Biochemist: The starting design is a nanobody against an HPt domain-containing protein from Piscirickettsiaceae. How does it sit?

Target: MSDPVNTENLSQLKTLIGEDLKDILQTFLEIAPETLNGIKVAIIEEDASALRHQAHTLKGSSANIGATTLPALCLALENKGKEGITQGQEILLKQVEDETDKVIRFLQHSINHFSQL

Nanobody: EVQLVESGGGLVQPGGSLRLSCAASGFTFSDYAMSWVRQAPGKGLEWIGRIDIDGDTSYNPSLKSLVTISRDNSKNTLYLQMNSLRAEDTATYYCARLSITTDFDRGGGLTFKLYWGQGTTVTVSS

Structure prediction before any mutation:
Amino acid sequence: MSDPVNTENLSQLKTLIGEDLKDILQTFLEIAPETLNGIKVAIIEEDASALRHQAHTLKGSSANIGATTLPALCLALENKGKEGITQGQEILLKQVEDETDKVIRFLQHSINHFSQL
Amino acid sequence: EVQLVESGGGLVQPGGSLRLSCAASGFTFSDYAMSWVRQAPGKGLEWIGRIDIDGDTSYNPSLKSLVTISRDNSKNTLYLQMNSLRAEDTATYYCARLSITTDFDRGGGLTFKLYWGQGTTVTVSS
């Protein structure tokens, strides 16, 4: 299985910014669940503009910490929002949910074992 | 506009000591954690350490015994005290401020930016 986050990228960031990387990762852990919930709410409320916005936010946030798969999944949802489409996205939403969970768990592990990163 | 200006570099003999300063302007200095980083000739950037708003410090383990970071919020100034200097400590030294933002209105979500000055050069040579 491929890692959900590029470990070399995290190690290079640690060399550059040291302990500040923990703050960046912790911030992601705080905002990602809220952004994912915003995506779900946008779909329930059939709000394509909110879907586009929330998917764009999760895409950018995940790309900035070096996620490998999540940004592309978020781009797919973002594009649906741009097209005005909110319904019929159950498979893609599940993929985004699952990949977000993988990223969160990976980053929590990285924080807990920061000295070895 | 955030401005960081490093000073205090120069030529020092091995085993010597040097204190670098970083003058900050364009932001409320006391509200931000501050860091020192360095770049040896031909090498990448290396994080030295950080001091938070309460004065708590953390250091790169490889440098911890050689450096002390302090701040004077009344002077908007960050300091790096270096002791027992070695030839491998020859580098350009930068102070830095990390900004982390979550800009939902403009998109992009979590972003971060490192502000740093032009640096001050320390040469450790016999």

Structural biologist: Every structure and outcome here is computed, not measured. Numbering runs sequentially along each chain. The binder's CDR3 lays Leu98, Ile100, Leu110 and Phe112 across the target's helices around Ile24. Its CDR2 Arg50 forms salt bridges with target Asp20 and Asp23, while framework Leu45 and Trp47 cover target Thr15 to Glu19.

Biochemist: What does the first round, D105P+G108I, do?

Structural biologist: Binder Asp105 grazes target His53, and Gly108 skims His56, Thr57, Gly60 and Ser61. Predicted affinity increases, making this the parent, the design that later swaps build on. Pro105 has no steady contact and Ile108 only brushes Thr57, but binder Leu110 gains Ile24 and Leu114 gains Leu16, while Thr102 loses Ile31. The pair may stiffen the loop.

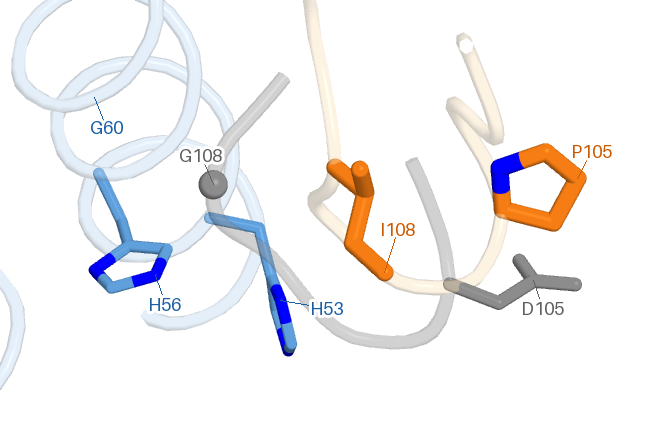
D105P+G108I near target His53, His56 and Gly60, with old side chains gray, new ones orange and target residues blue. Each close-up shows one of several predicted models, with close polar atoms joined by dashes; the discussion ignores those that don't recur across predictions.

Biochemist: And I100L+T111V?

Structural biologist: Binder Ile100 rests on target Asp23 and Ile24, and Thr111 just reaches Asn64. The calculation strongly disfavors the variant and cannot place it reliably. Both swaps roughly preserve size, so shape or the lost hydroxyl may matter.

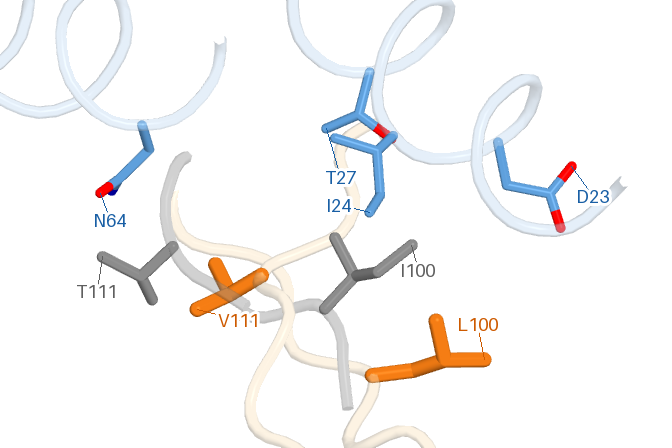
I100L+T111V on the parent's pose, near target Asp23, Ile24 and Asn64.

Biochemist: What about I100N+G109L?

Structural biologist: Binder Ile100 has those same partners, and Gly109 skims target Ile31, Thr57 and Ser61. This badly underperforms in silico, with no dependable pose. Asparagine may suit the hydrophobic Ile24 poorly, or leucine may crowd the loop.

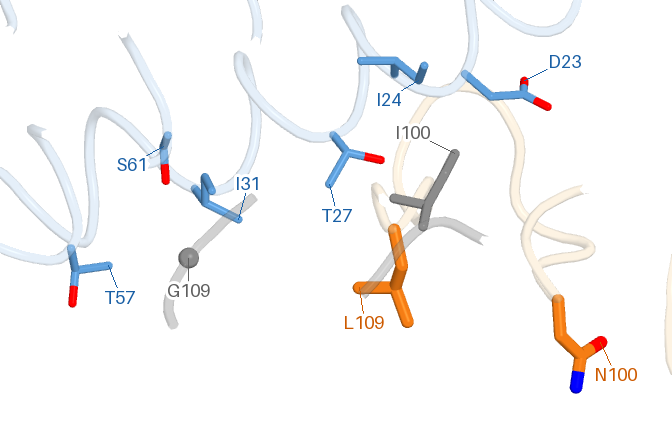
I100N+G109L on the parent's pose, near target Ile24, Ile31 and Thr57.

Biochemist: How does F104Y+L110H fare?

Structural biologist: Binder Phe104 lies against target Ile31 and Thr57. Leu110 nestles among target Ile24, Thr27, Phe28 and Ser61, its backbone hydrogen-bonding to Ser61 and Asn64. Predicted affinity decreases sharply, and placement is uncertain. Polar histidine probably suits that largely hydrophobic patch poorly, though tyrosine could contribute.

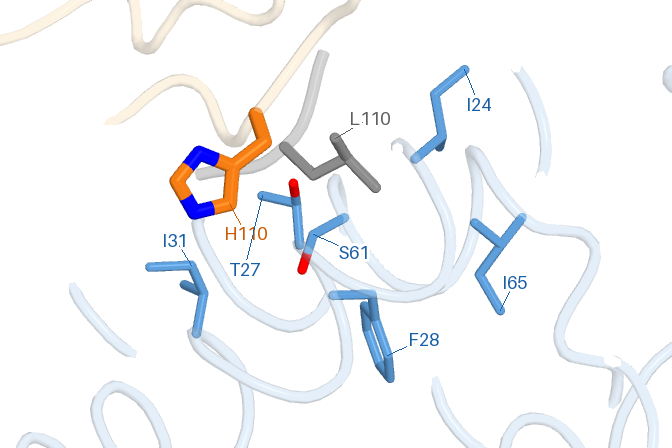
L110H among target Ile24, Thr27, Phe28 and Ser61.

Biochemist: And S35T+R50K+L110T?

Structural biologist: Binder Ser35 brushes target Asp20, Arg50 pairs with both aspartates, and Leu110 fills its patch. The result is far inferior by the score and has no trustworthy pose. Threonine may be too small and polar to replace leucine, but the swaps aren't separated.

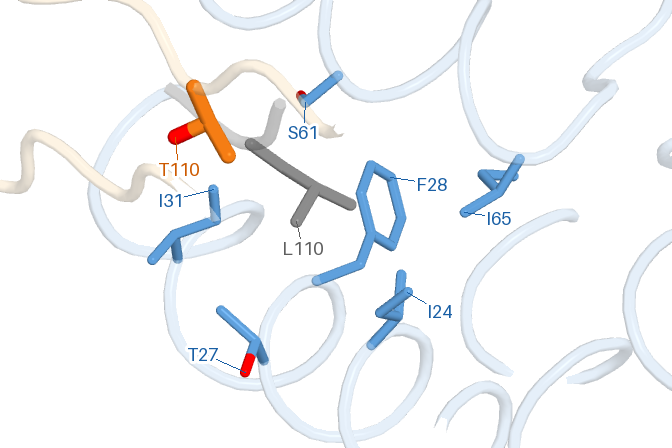
L110T beside target Ile24, Phe28 and Ile65.

Biochemist: What happens with R50K+G107N?

Structural biologist: Binder Arg50 has its salt bridges, and Gly107's backbone hydrogen-bonds to target Thr57. The variant underperforms in silico. Lys50 keeps both bridges and meets target Glu19, but Asn107 has no steady partner. Binder Ser35 and Thr102 gain contacts, while Leu110 loses Ile24 and Leu114 loses Leu16. Replacing glycine may shift the loop, though lysine could share the cost.

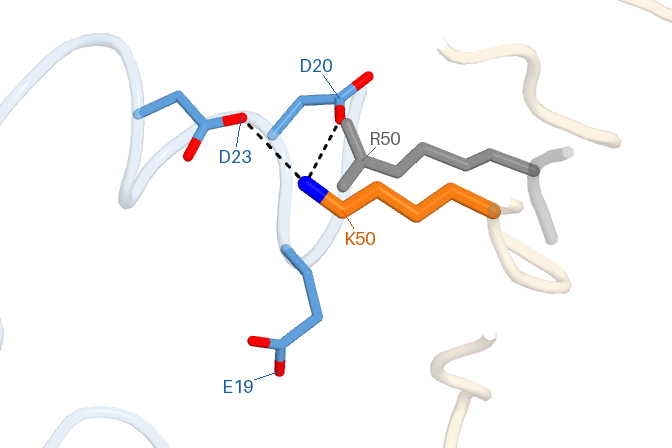
R50K beside target Glu19, Asp20 and Asp23.

Biochemist: How about L98R+G107N+L110S?

Structural biologist: Binder Leu98 sits against target Asp20 and Ile24, with Gly107 and Leu110 placed as before. The calculation heavily disfavors this and yields no reliable complex. Replacing both leucines plausibly strips away too much hydrophobic surface.

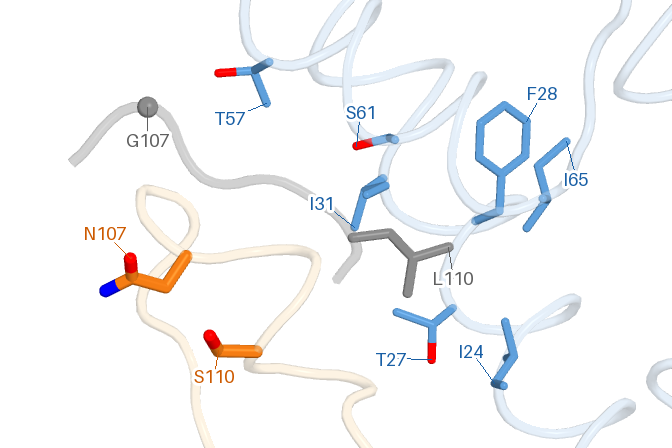
G107N+L110S on the parent's pose, near target Phe28, Thr57 and Ser61.

Biochemist: And S99Q+F104L+F112Y?

Structural biologist: Binder Ser99 has no steady partner, Phe104 meets target Ile31 and Thr57, and Phe112 meets Leu13, Ile24 and Asn64. This outperforms the parent in silico and replaces it. Gln99 remains unengaged, Leu104 makes a backbone hydrogen bond to target His53, and Tyr112 keeps Leu13 and Ile24. Binder Thr102 regains Ile31. Perhaps the loop settles better while keeping its aromatic packing, but no single swap earns the credit.

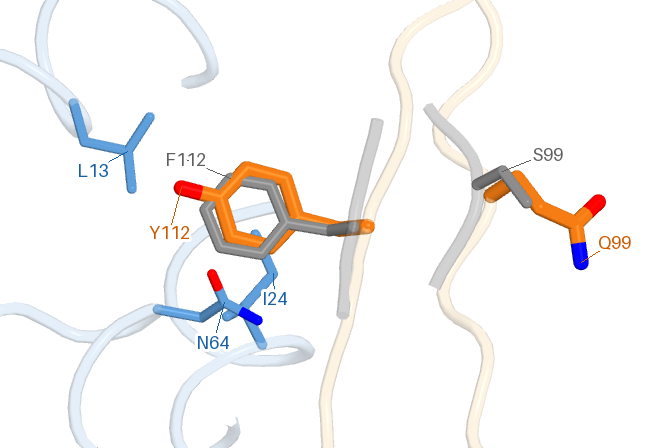
S99Q+F112Y with target Leu13, Ile24 and Asn64.

Biochemist: What does L98F+I100L+T111N do?

Structural biologist: Binder Leu98 touches target Asp20 and Ile24, Ile100 covers Asp23, Ile24 and Thr27, and Thr111 grazes Asn64. Predicted affinity decreases steeply. Yet those contacts all persist, and Phe98 adds target Ile17, so the contacts don't explain the drop.

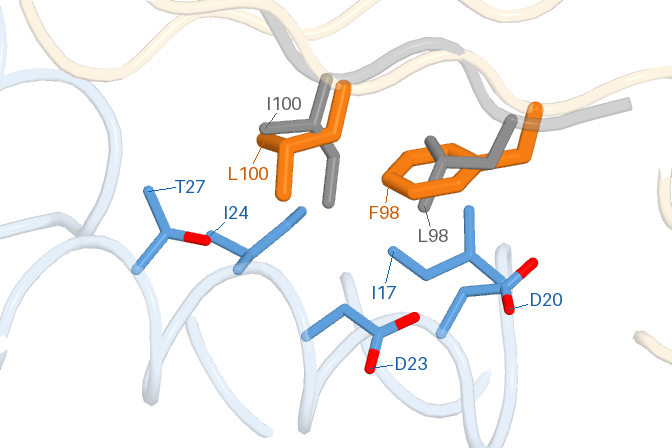
L98F+I100L beside target Ile17, Asp20, Ile24 and Thr27.

Biochemist: And S35Y+G107L+G109W?

Structural biologist: Binder Ser35 now hydrogen-bonds to target Asp20, and both glycines lie lightly against the helix carrying Thr57. By the score this is much inferior, with no convincing placement. Three bulky replacements probably leave too little room for a close approach.

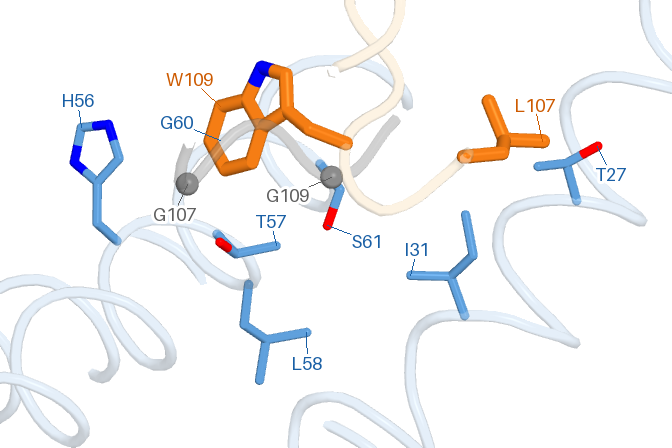
G107L+G109W near target Ile31, His56, Thr57 and Ser61.

Biochemist: What about L98K+L104N?

Structural biologist: Binder Leu98 contacts target Asp20 and Ile24, while Leu104's backbone bonds to His53. The pair is strongly disfavored by the calculation, leaving the pose unresolved. Lysine might seem a match for Asp20, but burying its charge beside Ile24 could cost more.

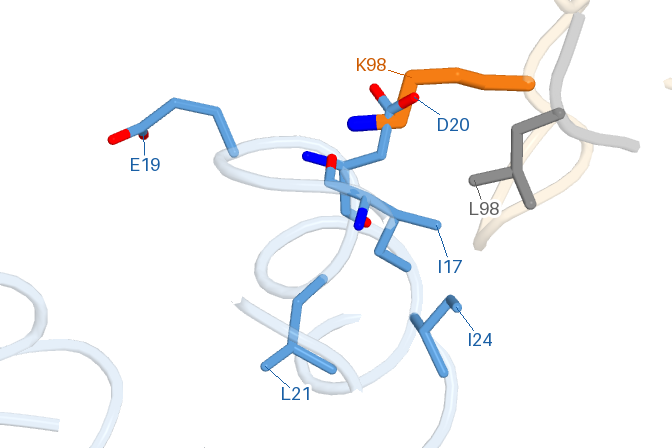
L98K on the parent's pose, near target Asp20 and Ile24.

Biochemist: How does S58R+L104N+L114W fare?

Structural biologist: Binder Ser58 brushes target Glu19, Leu104 bonds to His53, and Leu114 rests on Ile17. Predicted affinity decreases. Arg58 forms a salt bridge with Glu19 but approaches the target's positive Lys22. Trp114 keeps Ile17, Asn104 loses the His53 bond, and binder Leu110 loses Ile24. Repulsion and lost contacts may outweigh the new bridge.

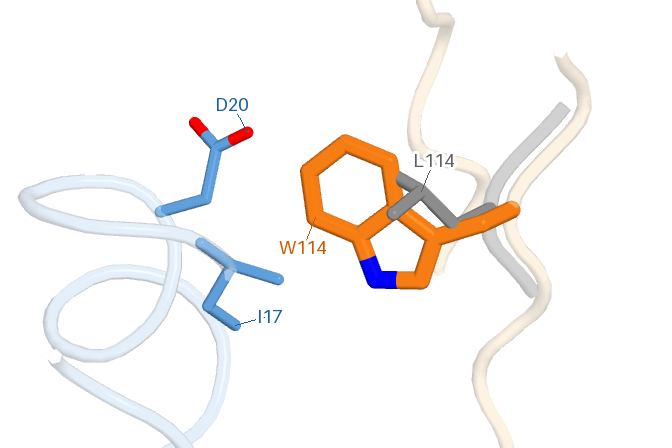
L114W beside target Ile17 and Asp20.

Biochemist: And T111V+Y112R?

Structural biologist: Binder Thr111 skims target Asn64, and Tyr112 covers Leu13 and Ile24. In silico this underperforms severely, without a credible pose. A charged side chain is probably a poor substitute for a ring against those hydrophobic residues, although valine may also hurt.

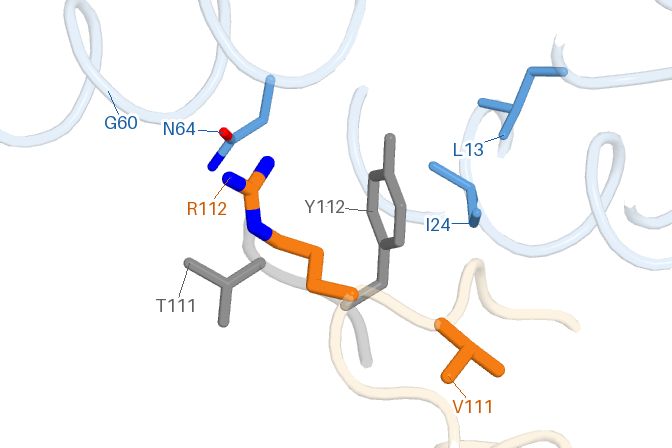
T111V+Y112R on the parent's pose, near target Leu13, Ile24 and Asn64.

Biochemist: What comes of T102M+L104I+P105E?

Structural biologist: Binder Thr102 meets target Ile31, Leu104 bonds to His53, and Pro105 grazes that histidine. The calculation disfavors the change. The replacements keep those contacts, but binder Leu110 again loses target Ile24, suggesting a shift transmitted along the loop.

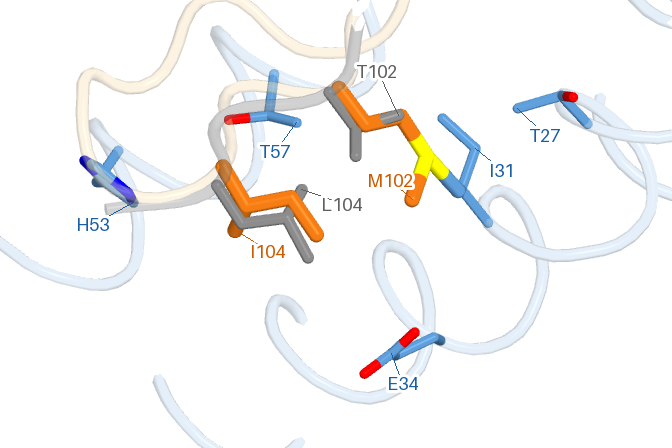
T102M+L104I near target Ile31, Glu34 and His53.

Biochemist: And R50K+G109F+Y112D?

Structural biologist: Binder Arg50 bridges the target aspartates, Gly109 lies near target Thr57, and Tyr112 covers Leu13 and Ile24. There is a large decrease in predicted affinity, and no clear pose. Lysine kept the bridges earlier, so I suspect the charge at 112 or the bulk at 109 more.

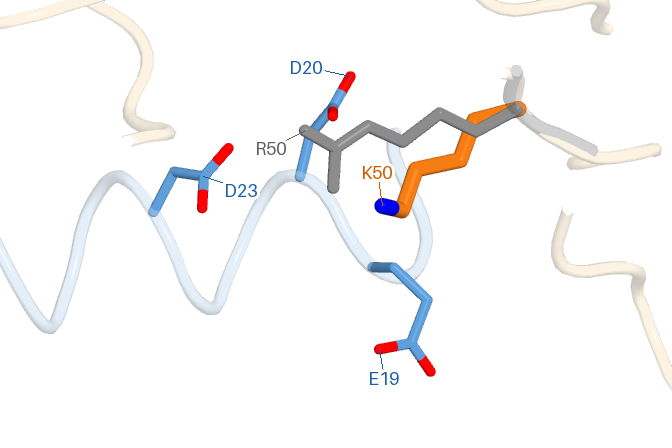
R50K on the parent's pose, near target Glu19, Asp20 and Asp23.

Biochemist: What about L98Y+L104F?

Structural biologist: Binder Leu98 lies on target Asp20 and Ile24, and Leu104 bonds to His53. The variant is far inferior by the score. Tyr98 hydrogen-bonds to Asp20 but gives up Ile24, while Phe104 has no steady contact. The new bond may not repay those losses.

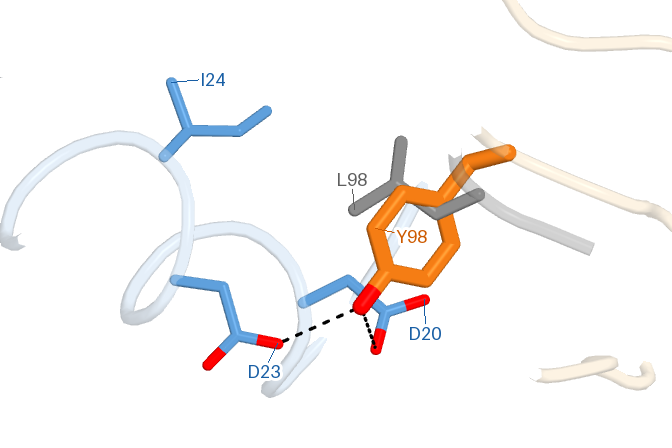
L98Y beside target Asp20, Asp23 and Ile24.

Biochemist: How does P105N+G109T+T111L do?

Structural biologist: All three binder residues touch the target lightly: Pro105 at His53, Gly109 around Thr57, and Thr111 at Asn64. The variant greatly underperforms in silico and cannot be placed with confidence. These positions may matter more for loop shape than for contact.

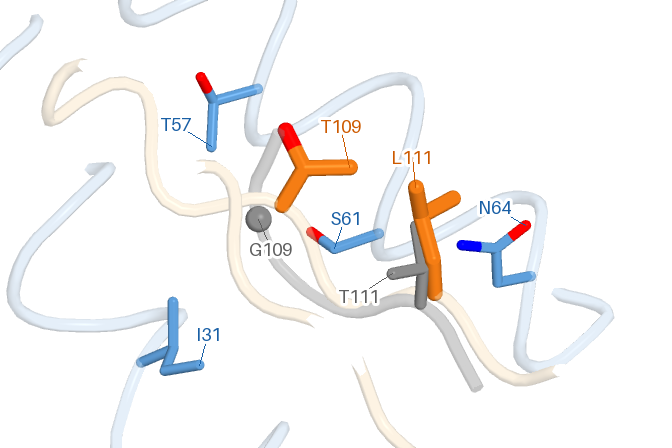
G109T+T111L near target Ile31, Thr57, Ser61 and Asn64.

Biochemist: And M34L+L114M?

Structural biologist: Binder Met34, in CDR1, has no steady target contact, and Leu114 rests on target Ile17. The calculation favors this pair, which is carried forward. Leu34 remains unengaged, Met114 keeps Ile17, and binder Ser58 now presses against target Glu19. Flexible methionine may fit better, or Leu34 may adjust the nanobody's core.

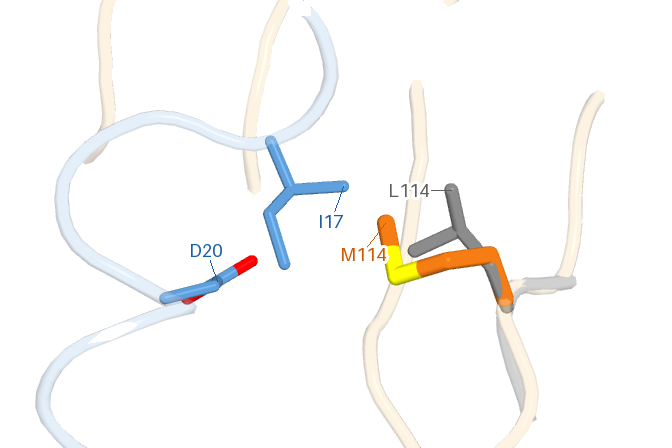
L114M beside target Ile17 and Asp20.

Biochemist: Which design is best overall?

Structural biologist: That one, carrying M34L+S99Q+F104L+D105P+G108I+F112Y+L114M. It is far superior to the start by the score, and its predicted interface is moderately confident.

Final design: EVQLVESGGGLVQPGGSLRLSCAASGFTFSDYALSWVRQAPGKGLEWIGRIDIDGDTSYNPSLKSLVTISRDNSKNTLYLQMNSLRAEDTATYYCARLQITTDLPRGIGLTYKMYWGQGTTVTVSS

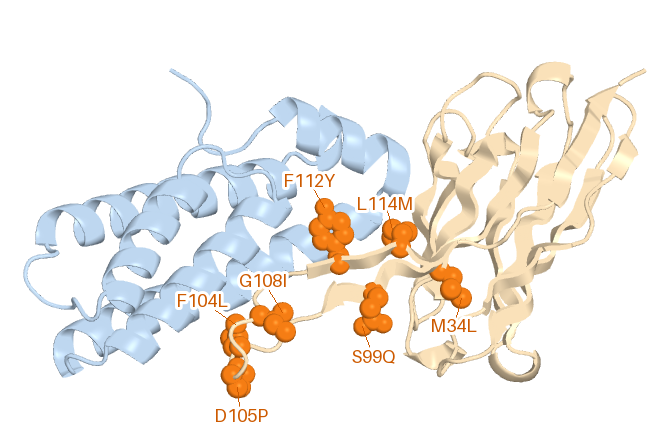
The final complex, with the target pale blue, the binder pale orange and changed side chains as orange spheres.

Biochemist: So what does this target want from a binder?

Structural biologist: The predictions favor hydrophobic coverage of target Ile24 by binder Leu98, Ile100, Leu110 and an aromatic ring at 112. Beside that, they favor binder Arg50 against target Asp20 and Asp23, framework Leu45 and Trp47 along Thr15 to Glu19, and methionine or leucine at 114 against Ile17. They also favor keeping binder Gly107 and Gly109, where CDR3 passes close to a helix, along with Thr111.

They disfavor charged or aromatic residues at binder position 98, polar ones at 110, charges at 112, and even leucine at 100. Every round combines swaps, so each of these preferences is an inference.